# Substitutions in a nanobody against a DUF3572 protein

The target is the DUF3572 domain-containing protein from *Aurantimonas* sp. CSK15Z-1.

Target sequence: MRRGGGEGDGEAEARAVARAILTWLAGEPDLLGRFLAISGARPDTLRGSVDDPGFLAGLVDFLMAHEPSLLAFCEATATPPERVVAAHYRLSGPAVDGS

Starting nanobody (VHH), numbered sequentially along the chain: EVQLLESGGGLVQPGGSLRLSCAASGRTSGTLIMAWFRQAPGKERELVSEILALVWTNYADSVKGRFTISRDNSKNTLYLQMNSLKPEDTAVYYCNALAQENGRFVAYWGQGTLVTVSS

Here is the predicted structure of the unmutated complex.
Amino acid sequence: MRRGGGEGDGEAEARAVARAILTWLAGEPDLLGRFLAISGARPDTLRGSVDDPGFLAGLVDFLMAHEPSLLAFCEATATPPERVVAAHYRLSGPAVDGS
Amino acid sequence: EVQLLESGGGLVQPGGSLRLSCAASGRTSGTLIMAWFRQAPGKERELVSEILALVWTNYADSVKGRFTISRDNSKNTLYLQMNSLKPEDTAVYYCNALAQENGRFVAYWGQGTLVTVSS
């Protein structure tokens, strides 16, 4: 019996991880500036970005590309690194089929 | 929780300037985006400007070049410098904070400060 959610706990959890990354980056001005400099897509508003799937995937990808930053985030927020890895695979949807 | 208190509104002539302040207090850690919204009589509330950390700002087209958002982290205070004011800027201005709580974002609002631009 389905409860109607195709975006079960896994997708919601992945978005929550990405949002935690953004919140953590807000206290890391140098890293945040680097992310914004390499981000090619920007939503019309900053507050819209927290719900944009591409922006959220980009946040996770950014942290995954630099292990020291990933580990710093995980330590600071008590987030197991495997949760970030899981979020990466969930939020990078089109690449899953192409690769 | 976050409490927001706006100040600095008032009556000003067209072409004049005002600076709005928004003092944030309470549990301000986790606050991601701060913003100014405004609501003119009979209209829907609209985003005026927003800031993420100190590096990313956004402005409504109608205020670009005239308004400047800024933030003083040492005072937990958000500012809006409003120059070259026009009658259409007349509105109640609201401070807003978007904070992360338990994996969700929660919006907090001030009570507003009235800006009237009239000759």

All structures and binding outcomes described here are computed, not measured.

## 1. E50K

E50K, in the binder's CDR2, ranks far worse than the starting design. The glutamate forms a salt bridge with target R47, accepts a hydrogen bond from the backbone of target L46, and lies against target T45 and L46. With lysine, the binder cannot be placed reliably, probably because a positive charge now faces the arginine.

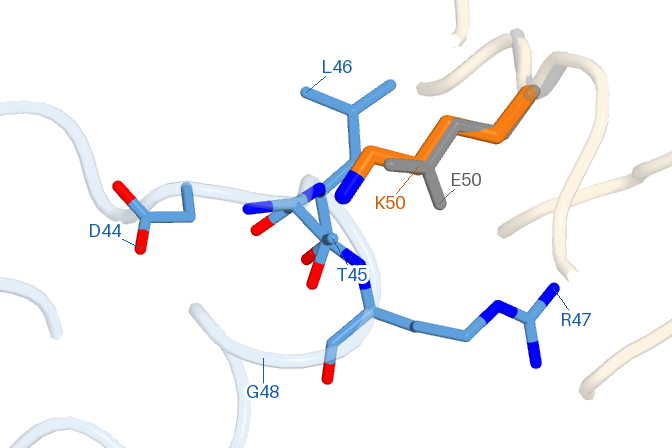
E50K overlaid on the earlier design's pose, with the old side chain in gray, the new one in orange and target residues including T45, L46 and R47 in blue. Only one of the repeated predictions is pictured each time, with dashes for its possible hydrogen bonds; a bond that most other predictions lack is treated as absent in the text.

## 2. W56Y

Predicted binding is essentially unchanged by W56Y in CDR2, and the substitution is not kept. Tryptophan covers a hydrophobic patch of target L36, L46 and F55, whereas tyrosine reaches only L36. The broader coverage of the indole ring apparently brings little net benefit.

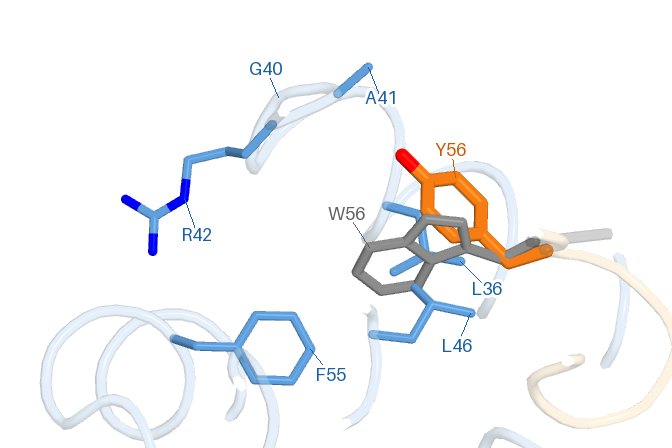
W56Y beside target L36, L46 and F55.

## 3. E50W

E50W is predicted to be severely damaging. Tryptophan cannot reproduce the glutamate's salt bridge to target R47, and no dependable binding orientation emerges. Both the lost charge and the bulk of the ring beside target T45 and L46 may contribute.

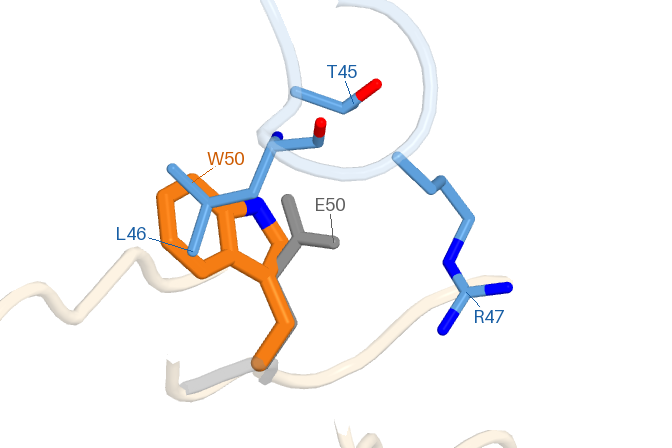
E50W overlaid on the earlier pose, with target T45, L46 and R47.

## 4. N96F

The CDR3 variant N96F ranks far below the starting design. Asparagine hydrogen-bonds to target R47, the same arginine that binder E50 engages. Phenylalanine cannot make that bond and may crowd the site, which could explain why the binder's placement becomes uncertain.

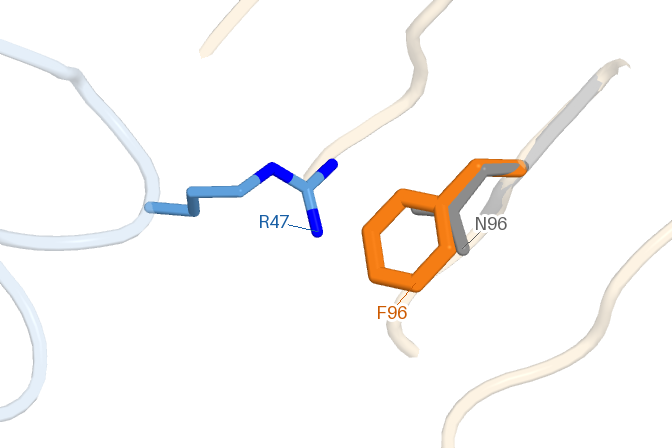
N96F superimposed on the earlier pose, next to target R47.

## 5. L52S

With L52S in CDR2, predicted binding is greatly reduced. The leucine rests against L32 in a target helix, while the serine variant has no well-defined docking position. A small polar side chain is probably a poor replacement at this hydrophobic contact.

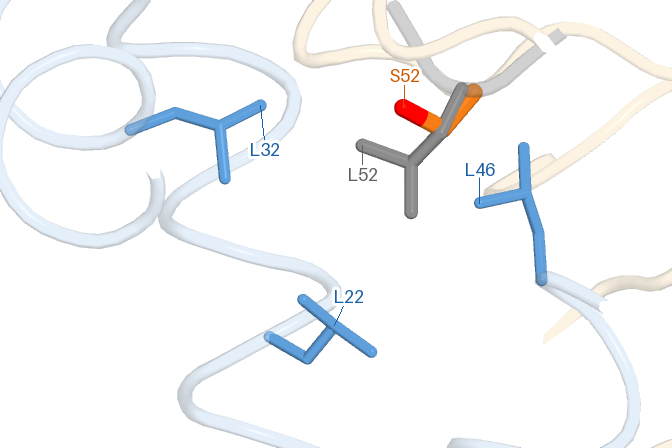
L52S overlaid on the earlier pose, with target L22, L32 and L46.

## 6. L32Y

L32Y, in the binder's CDR1, is predicted to be harmful. The original leucine makes a nonpolar contact with target L22. Tyrosine may be too long or too polar for this helical surface, although the modelled complex is too uncertain to show its contacts.

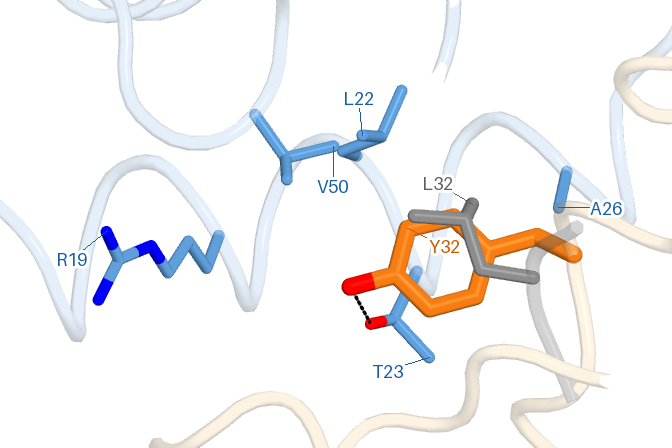
Binder substitution L32Y near target R19, L22, T23 and A26.

## 7. E50D

E50D ranks worse than the starting design, though by less than E50K or E50W. Aspartate keeps the negative charge but is one methylene shorter, and the variant lacks a reliable pose. Glutamate's length is probably needed to reach both the R47 side chain and the L46 backbone of the target.

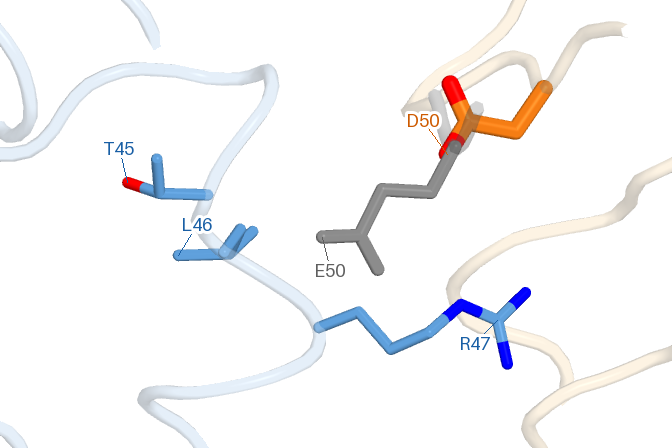
E50D beside target T45, L46 and R47.

## 8. F105Y

Predicted binding is greatly improved by F105Y in CDR3, and this variant becomes the best design so far. Tyrosine preserves the phenylalanine's contacts with target R19 and V50, extends to target D51, and hydrogen-bonds to the V50 backbone. The gain plausibly comes from the hydroxyl, which adds a polar anchor without sacrificing the ring's packing.

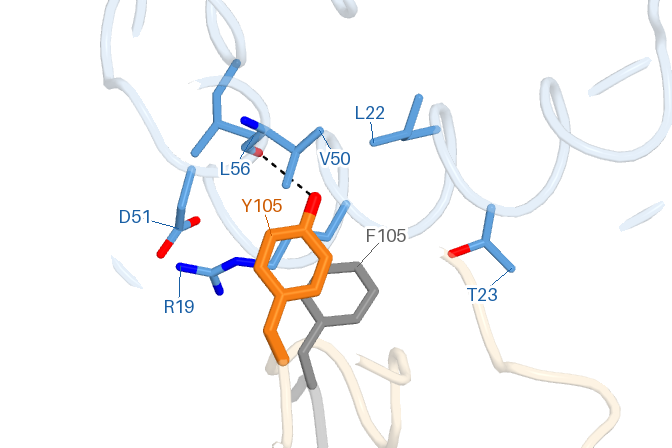
F105Y among target R19, V50 and D51.

## 9. E50F

Added to the F105Y design, E50F ranks far worse. The phenyl ring can replace neither the salt bridge to target R47 nor the hydrogen bond to the target L46 backbone, and no trustworthy complex is predicted. The new tyrosine evidently does not make the glutamate dispensable.

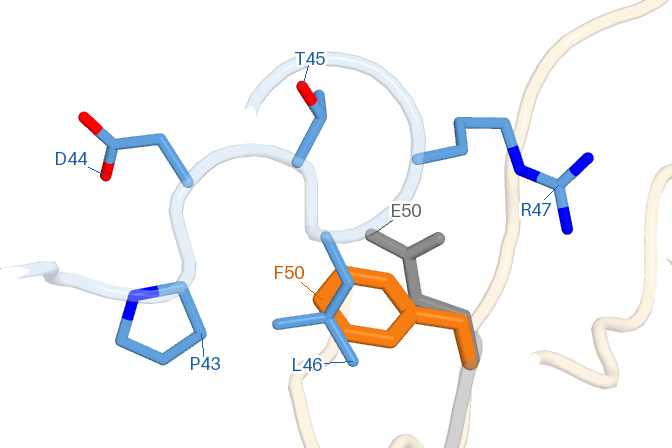
E50F superimposed on the earlier pose, with target T45, L46 and R47.

## 10. A53G

A53G in CDR2 is predicted to be tolerated, ranking about level with the F105Y design, and is not carried forward. Alanine only grazes target A26 and L32, and glycine stays marginally in reach of A26. Binder L52 gains contact with target L22 and A26, while binder L98 loses contact with target R47. These shifts may offset each other.

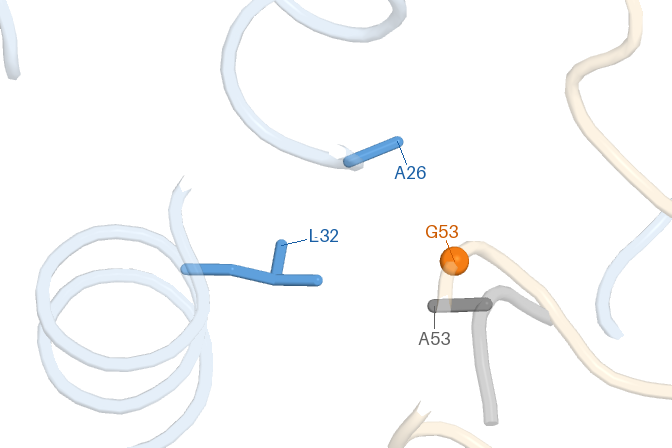
A53G near target A26 and L32.

## 11. W56A

W56A is predicted to be advantageous and joins F105Y in the best design so far. Before the substitution, tryptophan touches target L36, P43, L46 and F55, of which alanine retains only L46. However, the neighbouring binder residue V55 now settles against target P29 and L36. Removing the ring may let CDR2 fit this nonpolar surface better, an opportunity that the still bulky tyrosine of W56Y would not offer.

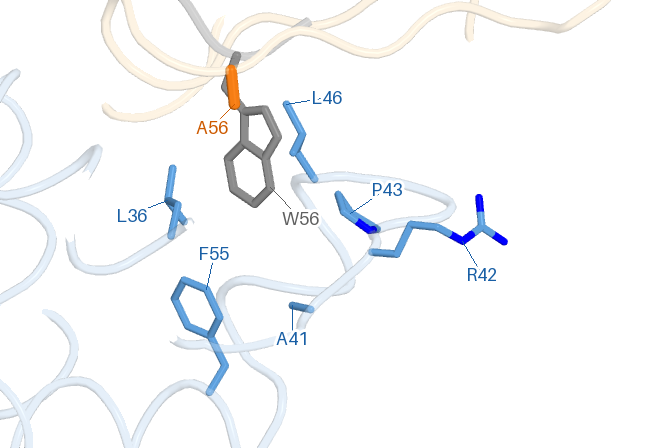
W56A with target L36, P43, L46 and F55.

## 12. Y105A

Y105A sharply reduces predicted binding relative to the W56A+F105Y design. It removes both the ring that lies against target R19, V50 and D51 and the hydroxyl that bonds to the V50 backbone, leaving the binder's position unresolved. Together with F105Y, this suggests that the tyrosine is a principal anchor.

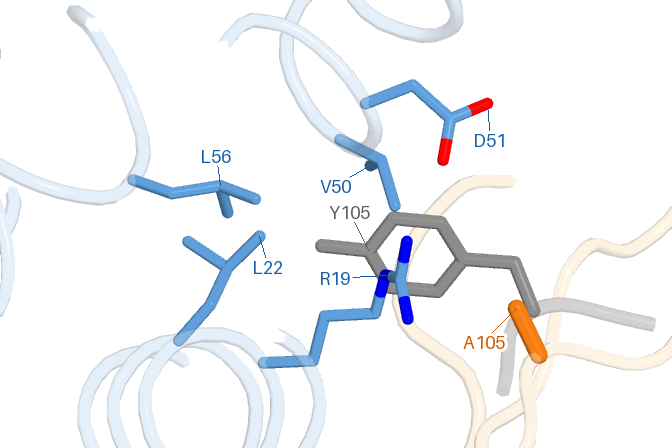
Y105A near target R19, V50 and D51.

## 13. Q100L

The CDR3 variant Q100L ranks worse than the best design so far. Glutamine here lies against target R19, as does leucine, but binder L32 loses its contact with target T23. That loss may matter, and a polar amide may also suit the charged arginine better than a hydrocarbon does.

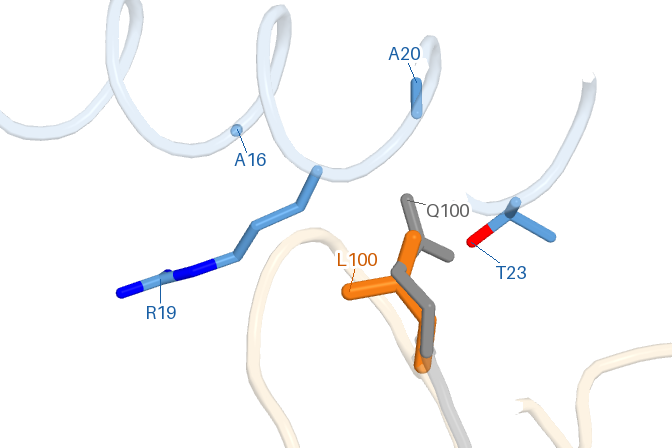
Q100L beside target A16, R19, A20 and T23.

## 14. N58S

N58S in CDR2 is predicted to be harmless, but it offers no clear gain and asparagine stays. Serine keeps the contact with target L46 while giving up the hydrogen bond to the backbone of target D44. This bond to a target loop therefore seems to contribute little.

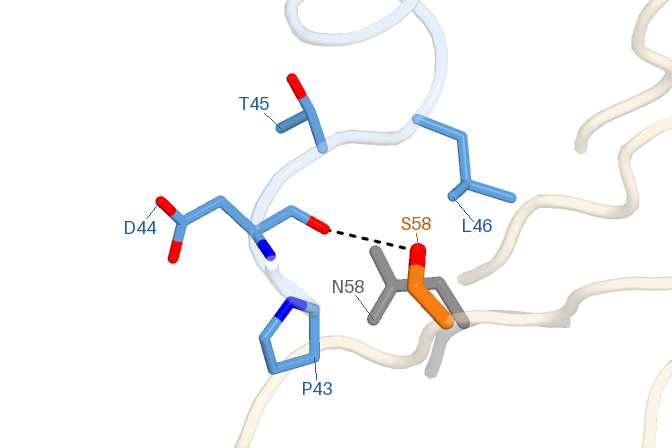
N58S alongside target P43, D44, T45 and L46.

## 15. L98F

L98F in CDR3 is predicted to be highly damaging. Leucine only brushes target R47 and V50, whereas phenylalanine makes fuller contact with V50. Binder L52 and N58 gain packing against target L46 and D44, respectively, but binder I33 loses target V50, and binder L47 and E50 no longer rest against target T45. The larger ring seems to push the surrounding interface into a less favorable fit.

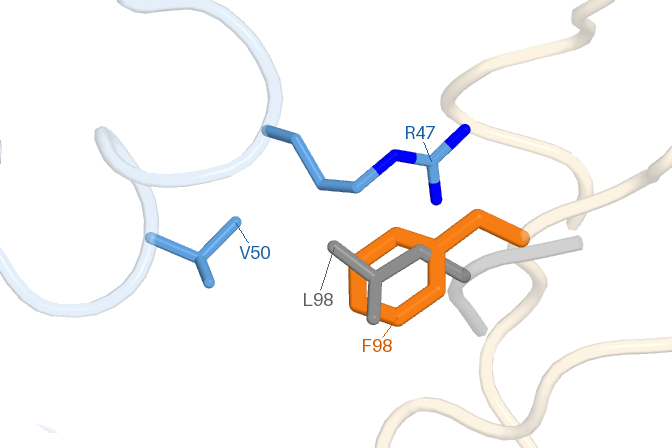
L98F next to target R47 and V50.

## 16. G103P

G103P, also in CDR3, ranks far worse than the best design so far. The glycine backbone hydrogen-bonds to target R19, but proline makes no persistent contact with the target, and binder L32 loses touch with target T23. Proline's constrained backbone probably prevents the loop shape that glycine allows.

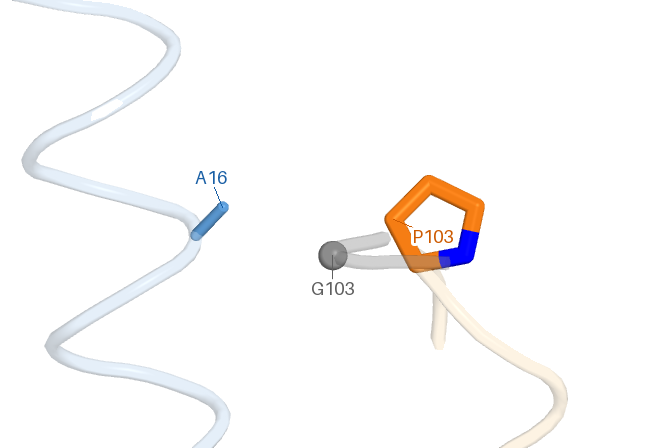
G103P with target A16.

## 17. A53G

In the W56A+F105Y design, A53G greatly reduces predicted binding and is not kept. Alanine now sits against target A26, and with glycine the binder has no reliable placement. The same substitution is tolerated in variant 10, whose background differs only in having W56. Without the tryptophan, CDR2 may depend more on the alanine's methyl group or on its stiffer backbone.

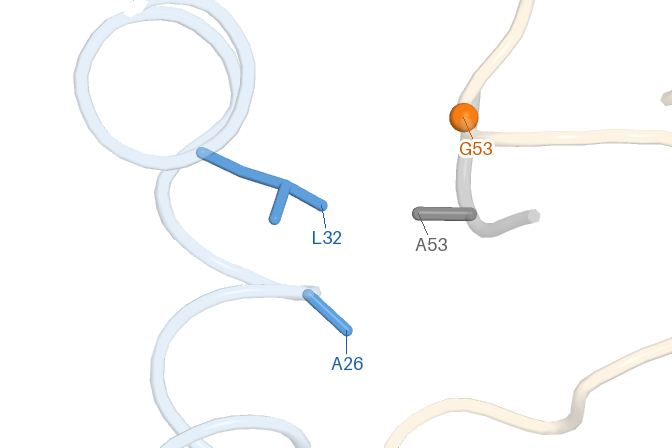
A53G overlaid on the earlier pose, with target A26 and L32.

## The resulting design and what the predictions favor

The best design overall is W56A+F105Y. It ranks far better than the starting nanobody, and its interface is predicted with moderate confidence.

Final sequence: EVQLLESGGGLVQPGGSLRLSCAASGRTSGTLIMAWFRQAPGKERELVSEILALVATNYADSVKGRFTISRDNSKNTLYLQMNSLKPEDTAVYYCNALAQENGRYVAYWGQGTLVTVSS

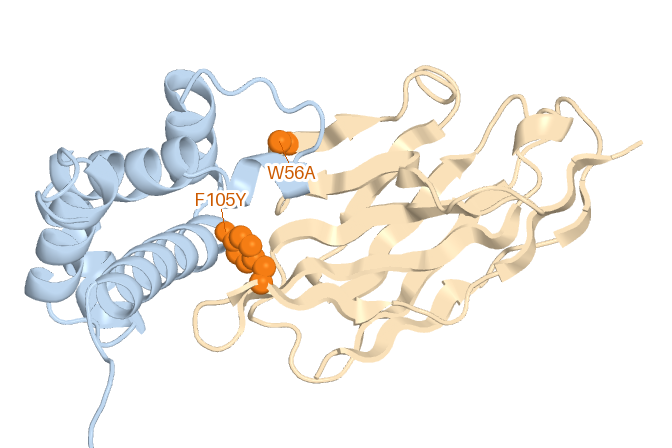
The whole final complex, with the target in pale blue, the binder in pale orange and the side chains changed by W56A+F105Y as orange spheres.

The predictions favor a binder anchored around target R47 and V50. Target R47 is best met by glutamate at binder position 50, where both charge and length appear to matter, supported by a hydrogen bond from binder N96. At binder position 105, tyrosine is preferred, laying its ring against target R19, V50 and D51 and bonding to the V50 backbone.

Around these anchors, the predictions favor modest aliphatic side chains on the binder: leucine at 32, 52 and 98, and alanine at 56, with V55 reaching the nearby hydrophobic surface. Once position 56 is alanine, position 53 should keep its alanine too. Facing target R19, binder Q100 and a flexible G103 are preferred, while position 58 accepts either asparagine or serine.

The changes to avoid, by these predictions, are shortening E50 or removing its negative charge, truncating Y105, placing aromatic rings at 32, 96 or 98, and introducing serine at 52, leucine at 100 or proline at 103.